Researcher: A methionine on a target helix, with binder side chains gathered around it, marks this site. The target is a dinitrogenase iron-molybdenum cofactor biosynthesis domain-containing protein from Sulfurospirillum, and the binder is a 64-residue helical minibinder.

Target: MIAVPVKTEKGDVIAPLFGKANYFSLIDAQGHIATRECSVQGGMNVVPWLQNLGVKTVLLNHVGEKPFHALLGAGIDIYYVGKERIMLKEALDQLHKGTLEKVTVMNYMKLLGDDGDHHDSGGCGCGH

Starting binder: NKKKLIKKIIRILEIILDKALTAVFRFEYENNTKDPKIRAIIESIKSFLYRFKRFVIKLKKKNQ

Structure prediction before any mutation:
Amino acid sequence: MIAVPVKTEKGDVIAPLFGKANYFSLIDAQGHIATRECSVQGGMNVVPWLQNLGVKTVLLNHVGEKPFHALLGAGIDIYYVGKERIMLKEALDQLHKGTLEKVTVMNYMKLLGDDGDHHDSGGCGCGH
Amino acid sequence: NKKKLIKKIIRILEIILDKALTAVFRFEYENNTKDPKIRAIIESIKSFLYRFKRFVIKLKKKNQ
Repeated sequence: MIAVPVKTEKGDVIAPLFGKANYFSLIDAQGHIATRECSVQGGMNVVPWLQNLGVKTVLLNHVGEKPFHALLGAGIDIYYVGKERIMLKEALDQLHKGTLEKVTVMNYMKLLGDDGDHHDSGGCGCGH
Repeated sequence: NKKKLIKKIIRILEIILDKALTAVFRFEYENNTKDPKIRAIIESIKSFLYRFKRFVIKLKKKNQ
């Protein structure tokens, strides 16, 4: 199951902050999309909420470093959709074409960090 | 030749580092420990691996 943070209950535009998204679109193996309101607050609480729903993959614009580590620890794959505003359908298309970058510990700062690499000690990411 | 070998070694180090940190995060997530001695060990391992990560990133930049 794929989860994507979205701005509204329509599930059209990807929300920029994983831990602050009010809605998640859930995509099953058949491609059926259901948008759910997120009942928890904060990225560290969102991760177990997604895990309990059977989520194995997340597409996102940004996630804080602590929730990122929790996603990895929960065995959830993470794909980066870019800094630009993007529609859910386009992000899913890019995932299926294999053009999205998978986020790992080695590229997290390059993809999701703001600029520098002089401070990569796993401090509080923006989580927001 | 030598440049190709160095790049291959860097890739291997990146893979090892990624797997090691992910394993630490998985252990931390699954065990949810509050024991301060265990917490200190986890943080010590993370600190070492983050220093190693910075070293690998520097090495990669020098050999681009």

Modeller: That is the target's M106. All structures and binding effects here are computed predictions rather than measurements.

Researcher: Binder R26, on helix 1, grazes target G73 and G75. Is R26E bad news for binding?

Modeller: Yes, predicted binding suffers, and no reliable pose emerges. Such light contacts don't explain the loss, though the charge reversal may matter.

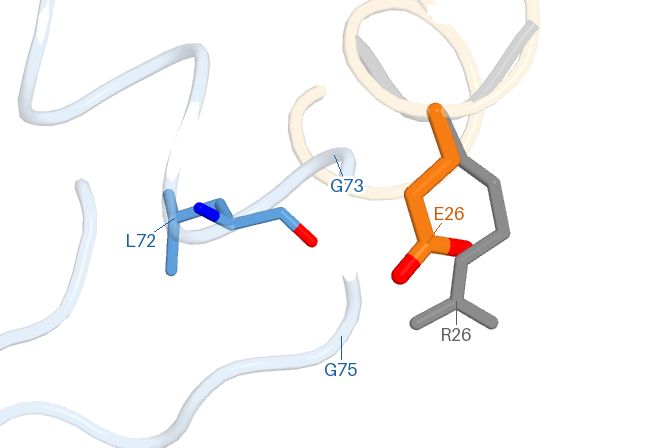
R26E overlaid on the earlier pose near target L72, G73 and G75, with the old side chain gray, the new orange and target residues blue. Throughout, dashed lines are the polar contacts of just the one model drawn; the text counts only contacts that most of the models share.

Researcher: Binder L21 rests on target V105, and F25 on H69 and L72. Y29 hydrogen-bonds to target Q51 and covers A70, G73 and A74. Is binding worse or better with L21Y, F25D and Y29T together?

Modeller: Far worse in the prediction, with no dependable placement. Losing two aromatic rings probably hurts, but no swap can be blamed individually.

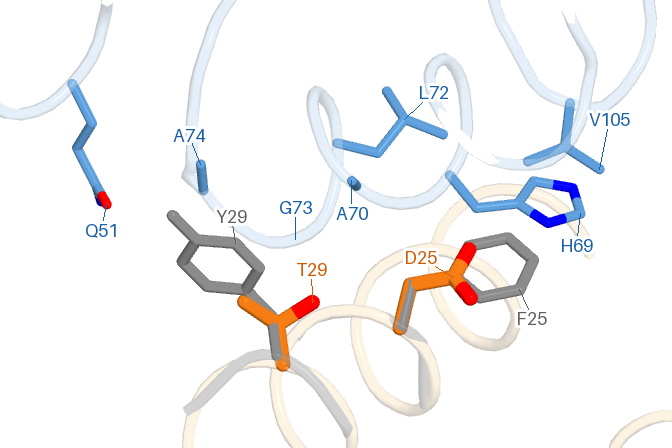
Y29T and F25D overlaid on the earlier pose near target Q51, H69, L72 and G73.

Researcher: Binder D18 hydrogen-bonds to the target's V105 backbone. Is the D18K mutant stronger than the current lead?

Modeller: No, it is predicted to be much weaker, and its pose is uncertain. Lysine cannot accept a hydrogen bond, and its positive charge may sit poorly near backbone NH groups.

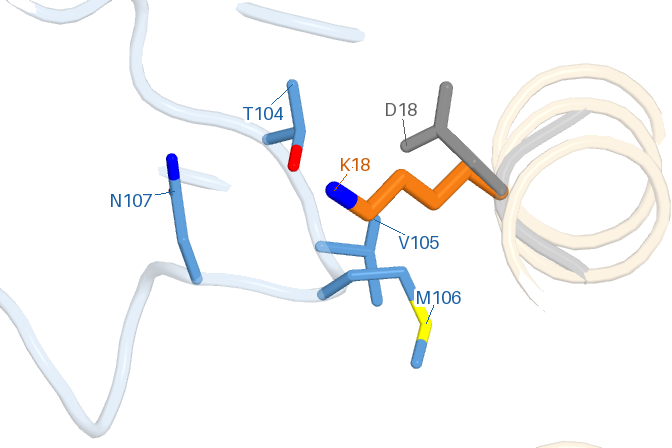
D18K overlaid on the earlier pose near target T104, V105 and M106.

Researcher: Binder L21 contacts target V105, while Y50, on helix 2, brushes H69. Are L21F and Y50F bad news?

Modeller: No, good news: predicted binding rises, and both swaps carry forward. F21 keeps the V105 contact and F50 settles against H69, although D18 loses its hydrogen bond. Better nonpolar packing may compensate, through either ring or both.

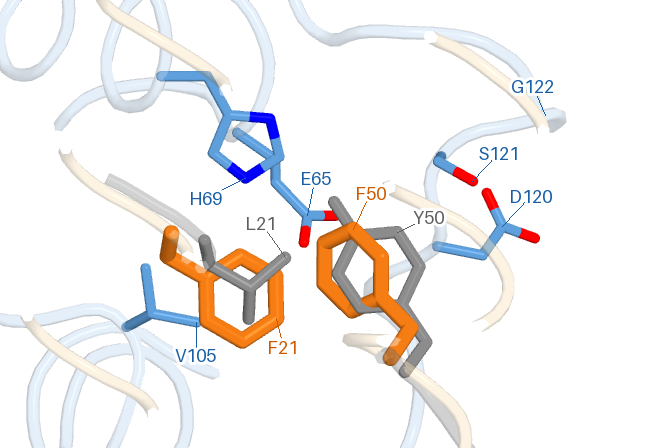
Y50F and L21F with target E65, H69 and V105.

Researcher: Binder K53 lies against target V105 and M106 and hydrogen-bonds to the V105 backbone. Is binding worse or better with K53E?

Modeller: Worse, as modelled. E53 keeps only the M106 contact, likely because glutamate cannot replace lysine as a donor to a backbone carbonyl.

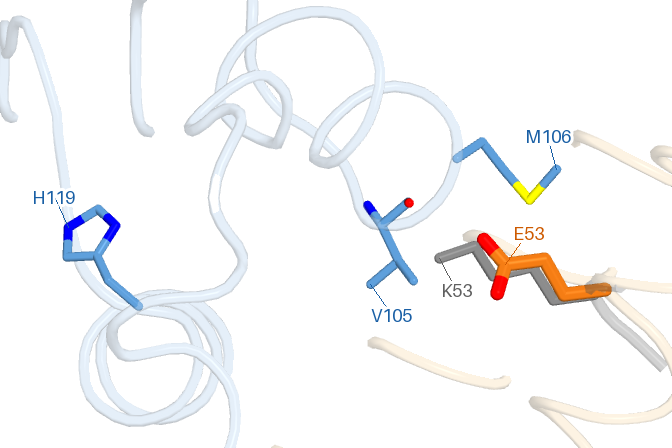
K53E with target V105, M106 and H119.

Researcher: Binder Y29 now touches target V47, G73 and A74, still bonding to Q51. Does Y29E make a stronger binder?

Modeller: No, a far weaker one by prediction, with no trustworthy pose. Glutamate probably covers this mostly nonpolar patch poorly, and burying its charge would be costly.

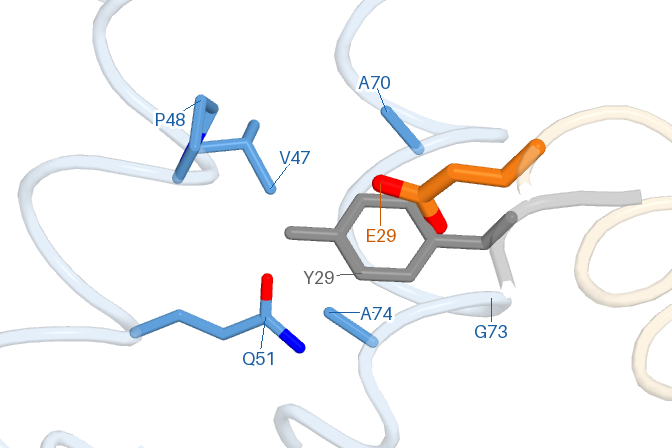
Y29E with target V47, Q51, G73 and A74.

Researcher: Binder T22, on helix 1, has no lasting target contact. Is T22I bad news?

Modeller: No, computed binding improves, and this becomes the current lead. I22 has no lasting contact either, and binder E14 leaves target M106, so contacts don't explain the gain. Isoleucine may support the helix better.

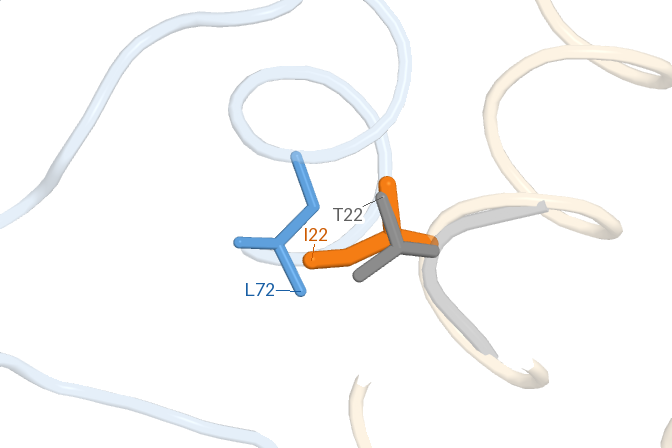
T22I with target L72.

Researcher: Binder Y29 spans target V47, A70, G73 and A74 and bonds to Q51. Is binding worse or better with Y29I?

Modeller: Much worse, the prediction says, and the binder has no clear placement. Being nonpolar is apparently insufficient, since isoleucine lacks tyrosine's reach, flat ring and hydroxyl.

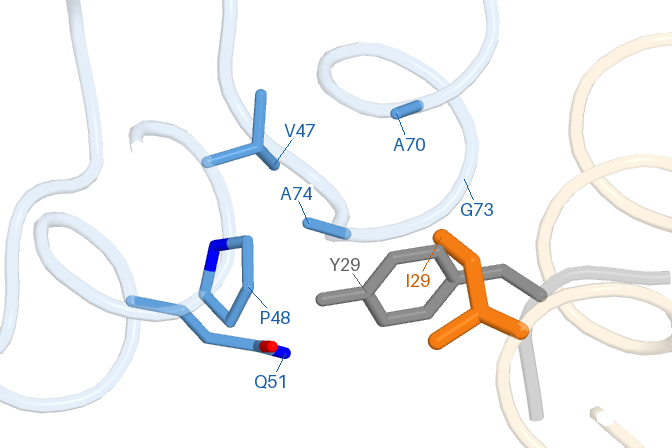
Y29I with target V47, Q51, A70, G73 and A74.

Researcher: Binder I22 has no regular partner, while K53 holds target V105 and M106. Is the mutant with I22V and K53I stronger than the current lead?

Modeller: No, it is predicted to be weaker. V22 skims target L72, and I53 keeps both contacts but loses the backbone hydrogen bond. Binder E14 and F25 gain contacts with target M106 and V105, respectively. The lost bond is a plausible cause, as with K53E, though I22V may contribute.

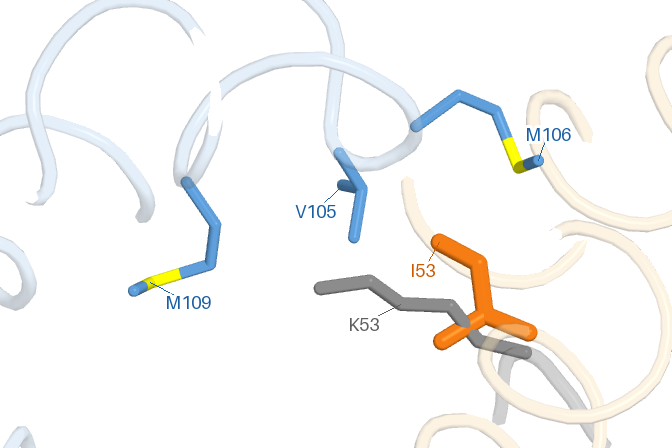
K53I with target V105, M106 and M109.

Researcher: Binder F21 leans on target V105, and R26 just reaches G73. Are F21M and R26V bad news?

Modeller: Yes, predicted binding suffers badly, leaving the pose unresolved. Flexible methionine may pack less well than the ring, and valine is a poorer helix former than arginine, but their effects aren't separated.

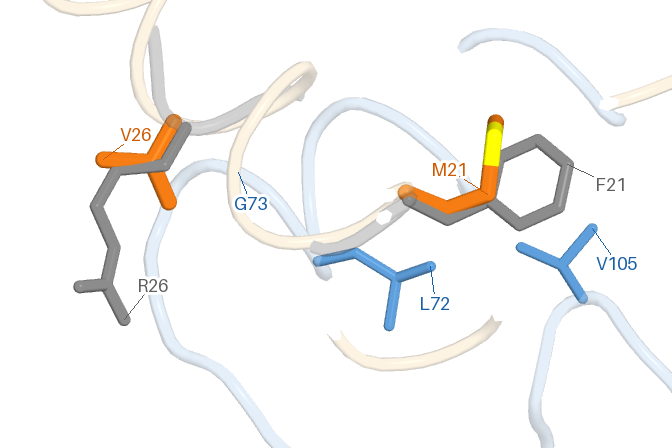
R26V and F21M overlaid on the earlier pose near target L72, G73 and V105.

Researcher: Binder D18 now only rests against target T104. Is binding worse or better with D18E?

Modeller: Better, by prediction, so the swap stays. E18 contacts target T104 and V105 and hydrogen-bonds to the backbones of V105 and M106. One extra methylene probably brings the carboxylate within reach of their NH groups.

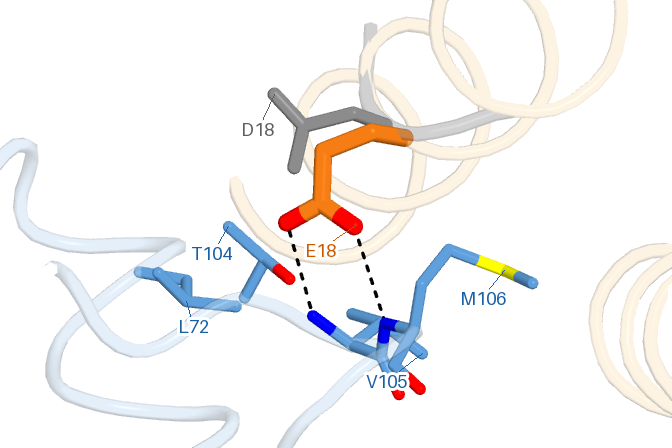
D18E with target T104, V105 and M106.

Researcher: Binder K2 and F52 make no persistent target contact, and I57, on helix 2, grazes M106. Do K2L, F52M and I57L make a stronger binder?

Modeller: Yes, stronger as modelled, and all three join the current lead. L57 nestles against target M106, and binder F50 regains packing with H69, while L2 and M52 stay off the interface. Leucine's shape may suit the methionine better, but no mutant isolates that swap.

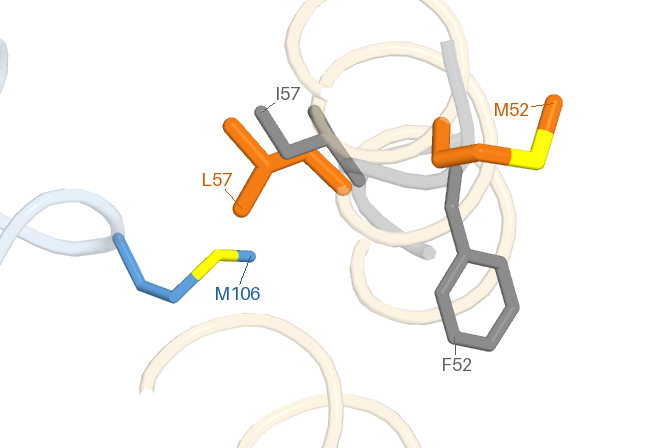
I57L and F52M with target M106.

Researcher: Binder I22 now lightly touches target L72. Is I22F bad news?

Modeller: Yes, predicted binding drops sharply. F22 presses against L72, but binder E18 loses both backbone hydrogen bonds and its packing with target V105. The bulky ring may shift the helix, gaining one contact at the expense of more valuable ones.

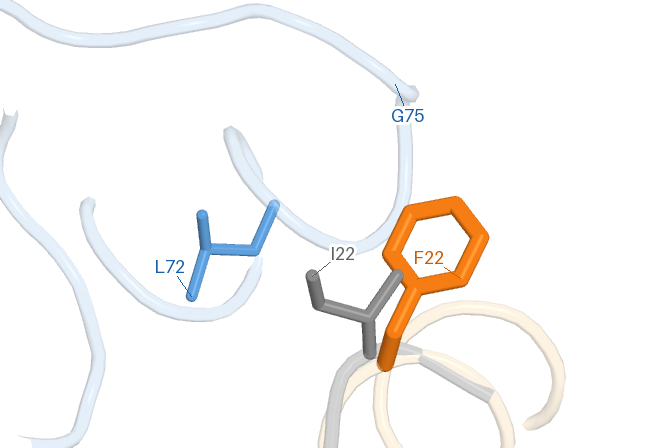
I22F with target L72 and G75.

Researcher: Binder I22 borders target L72, and F25 covers L72 and H69. Is binding worse or better when I22F comes with F25S?

Modeller: Far worse than the current lead, by prediction, with no convincing pose. Serine probably leaves that patch uncovered, but I22F alone already does great harm, so serine's share is unclear.

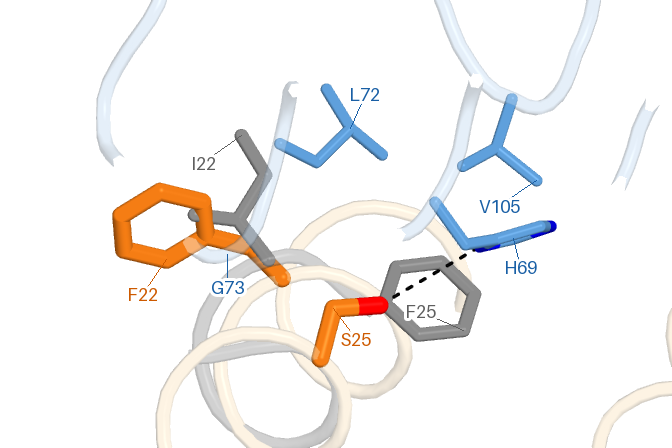
F25S and I22F with target H69, L72, G73 and V105.

Researcher: Binder R51, on helix 2, has no consistent target partner. Is the R51M mutant stronger?

Modeller: No, its predicted binding is about equivalent, so R51 stays. M51 finds no partner either, which likely explains why it matters so little.

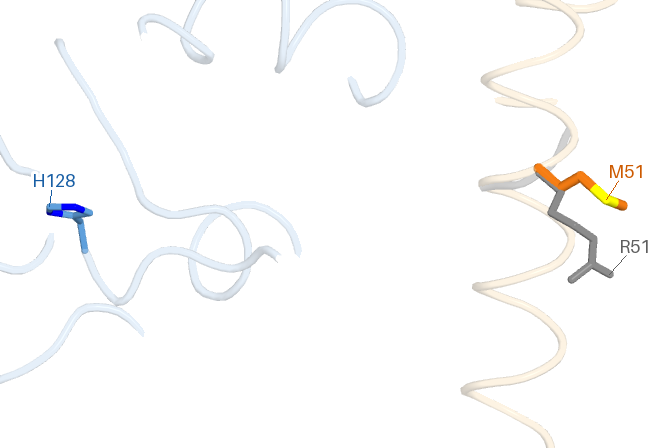
R51M with target H128.

Researcher: Binder E18 touches target T104 and V105 and bonds to the V105 and M106 backbones. Is E18P bad news?

Modeller: Yes, computed binding falls steeply, and the binder cannot be placed reliably. Proline removes the carboxylate and probably distorts helix 1 as well.

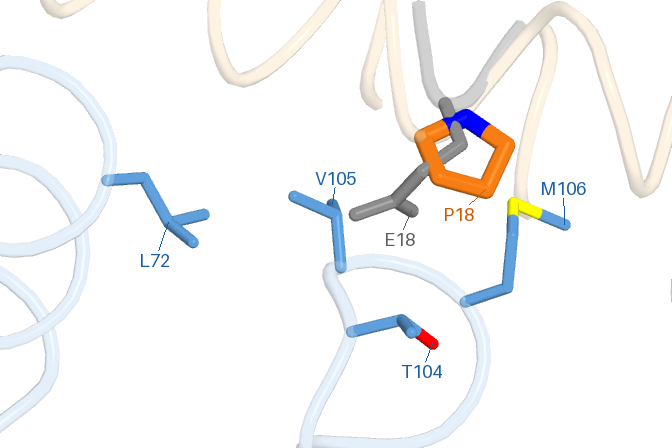
E18P overlaid on the earlier pose near target T104, V105 and M106.

Researcher: Which design comes out best overall?

Modeller: The one carrying K2L, D18E, L21F, T22I, Y50F, F52M and I57L. It is predicted to bind far better than the start, with a confidently modelled interface.

Final binder: NLKKLIKKIIRILEIILEKAFIAVFRFEYENNTKDPKIRAIIESIKSFLFRMKRFVLKLKKKNQ

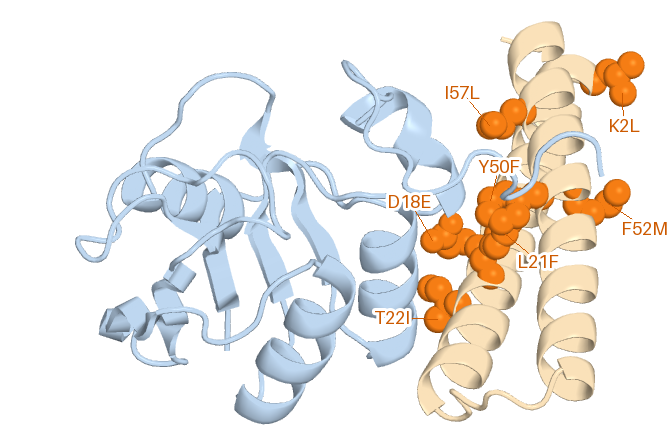
The whole final complex, with the target pale blue, the binder pale orange and side chains that differ from the start as orange spheres.

Researcher: What does this target want from a binder?

Modeller: The predictions favor hydrogen bonds to the target backbone at V105 and M106, with glutamate at binder position 18 reaching both and lysine at 53 reaching V105. Nonpolar packing surrounds these bonds: binder F21 meets target V105, while binder L17, V56 and L57 gather around M106.

They also favor aromatic rings along the target helix bearing H69. Binder F25 covers H69 and L72, F50 adjoins H69, and Y29 lies over G73 and A74 while bonding to target Q51. At binder position 22, isoleucine fares best.

The swaps they discourage are lysine or proline at 18, a bulky ring at 22, glutamate at 26, and replacements of Y29 or K53 that give up their hydrogen bonds. Removing the rings at 21 and 25 also looks risky, though that evidence comes only from combined swaps.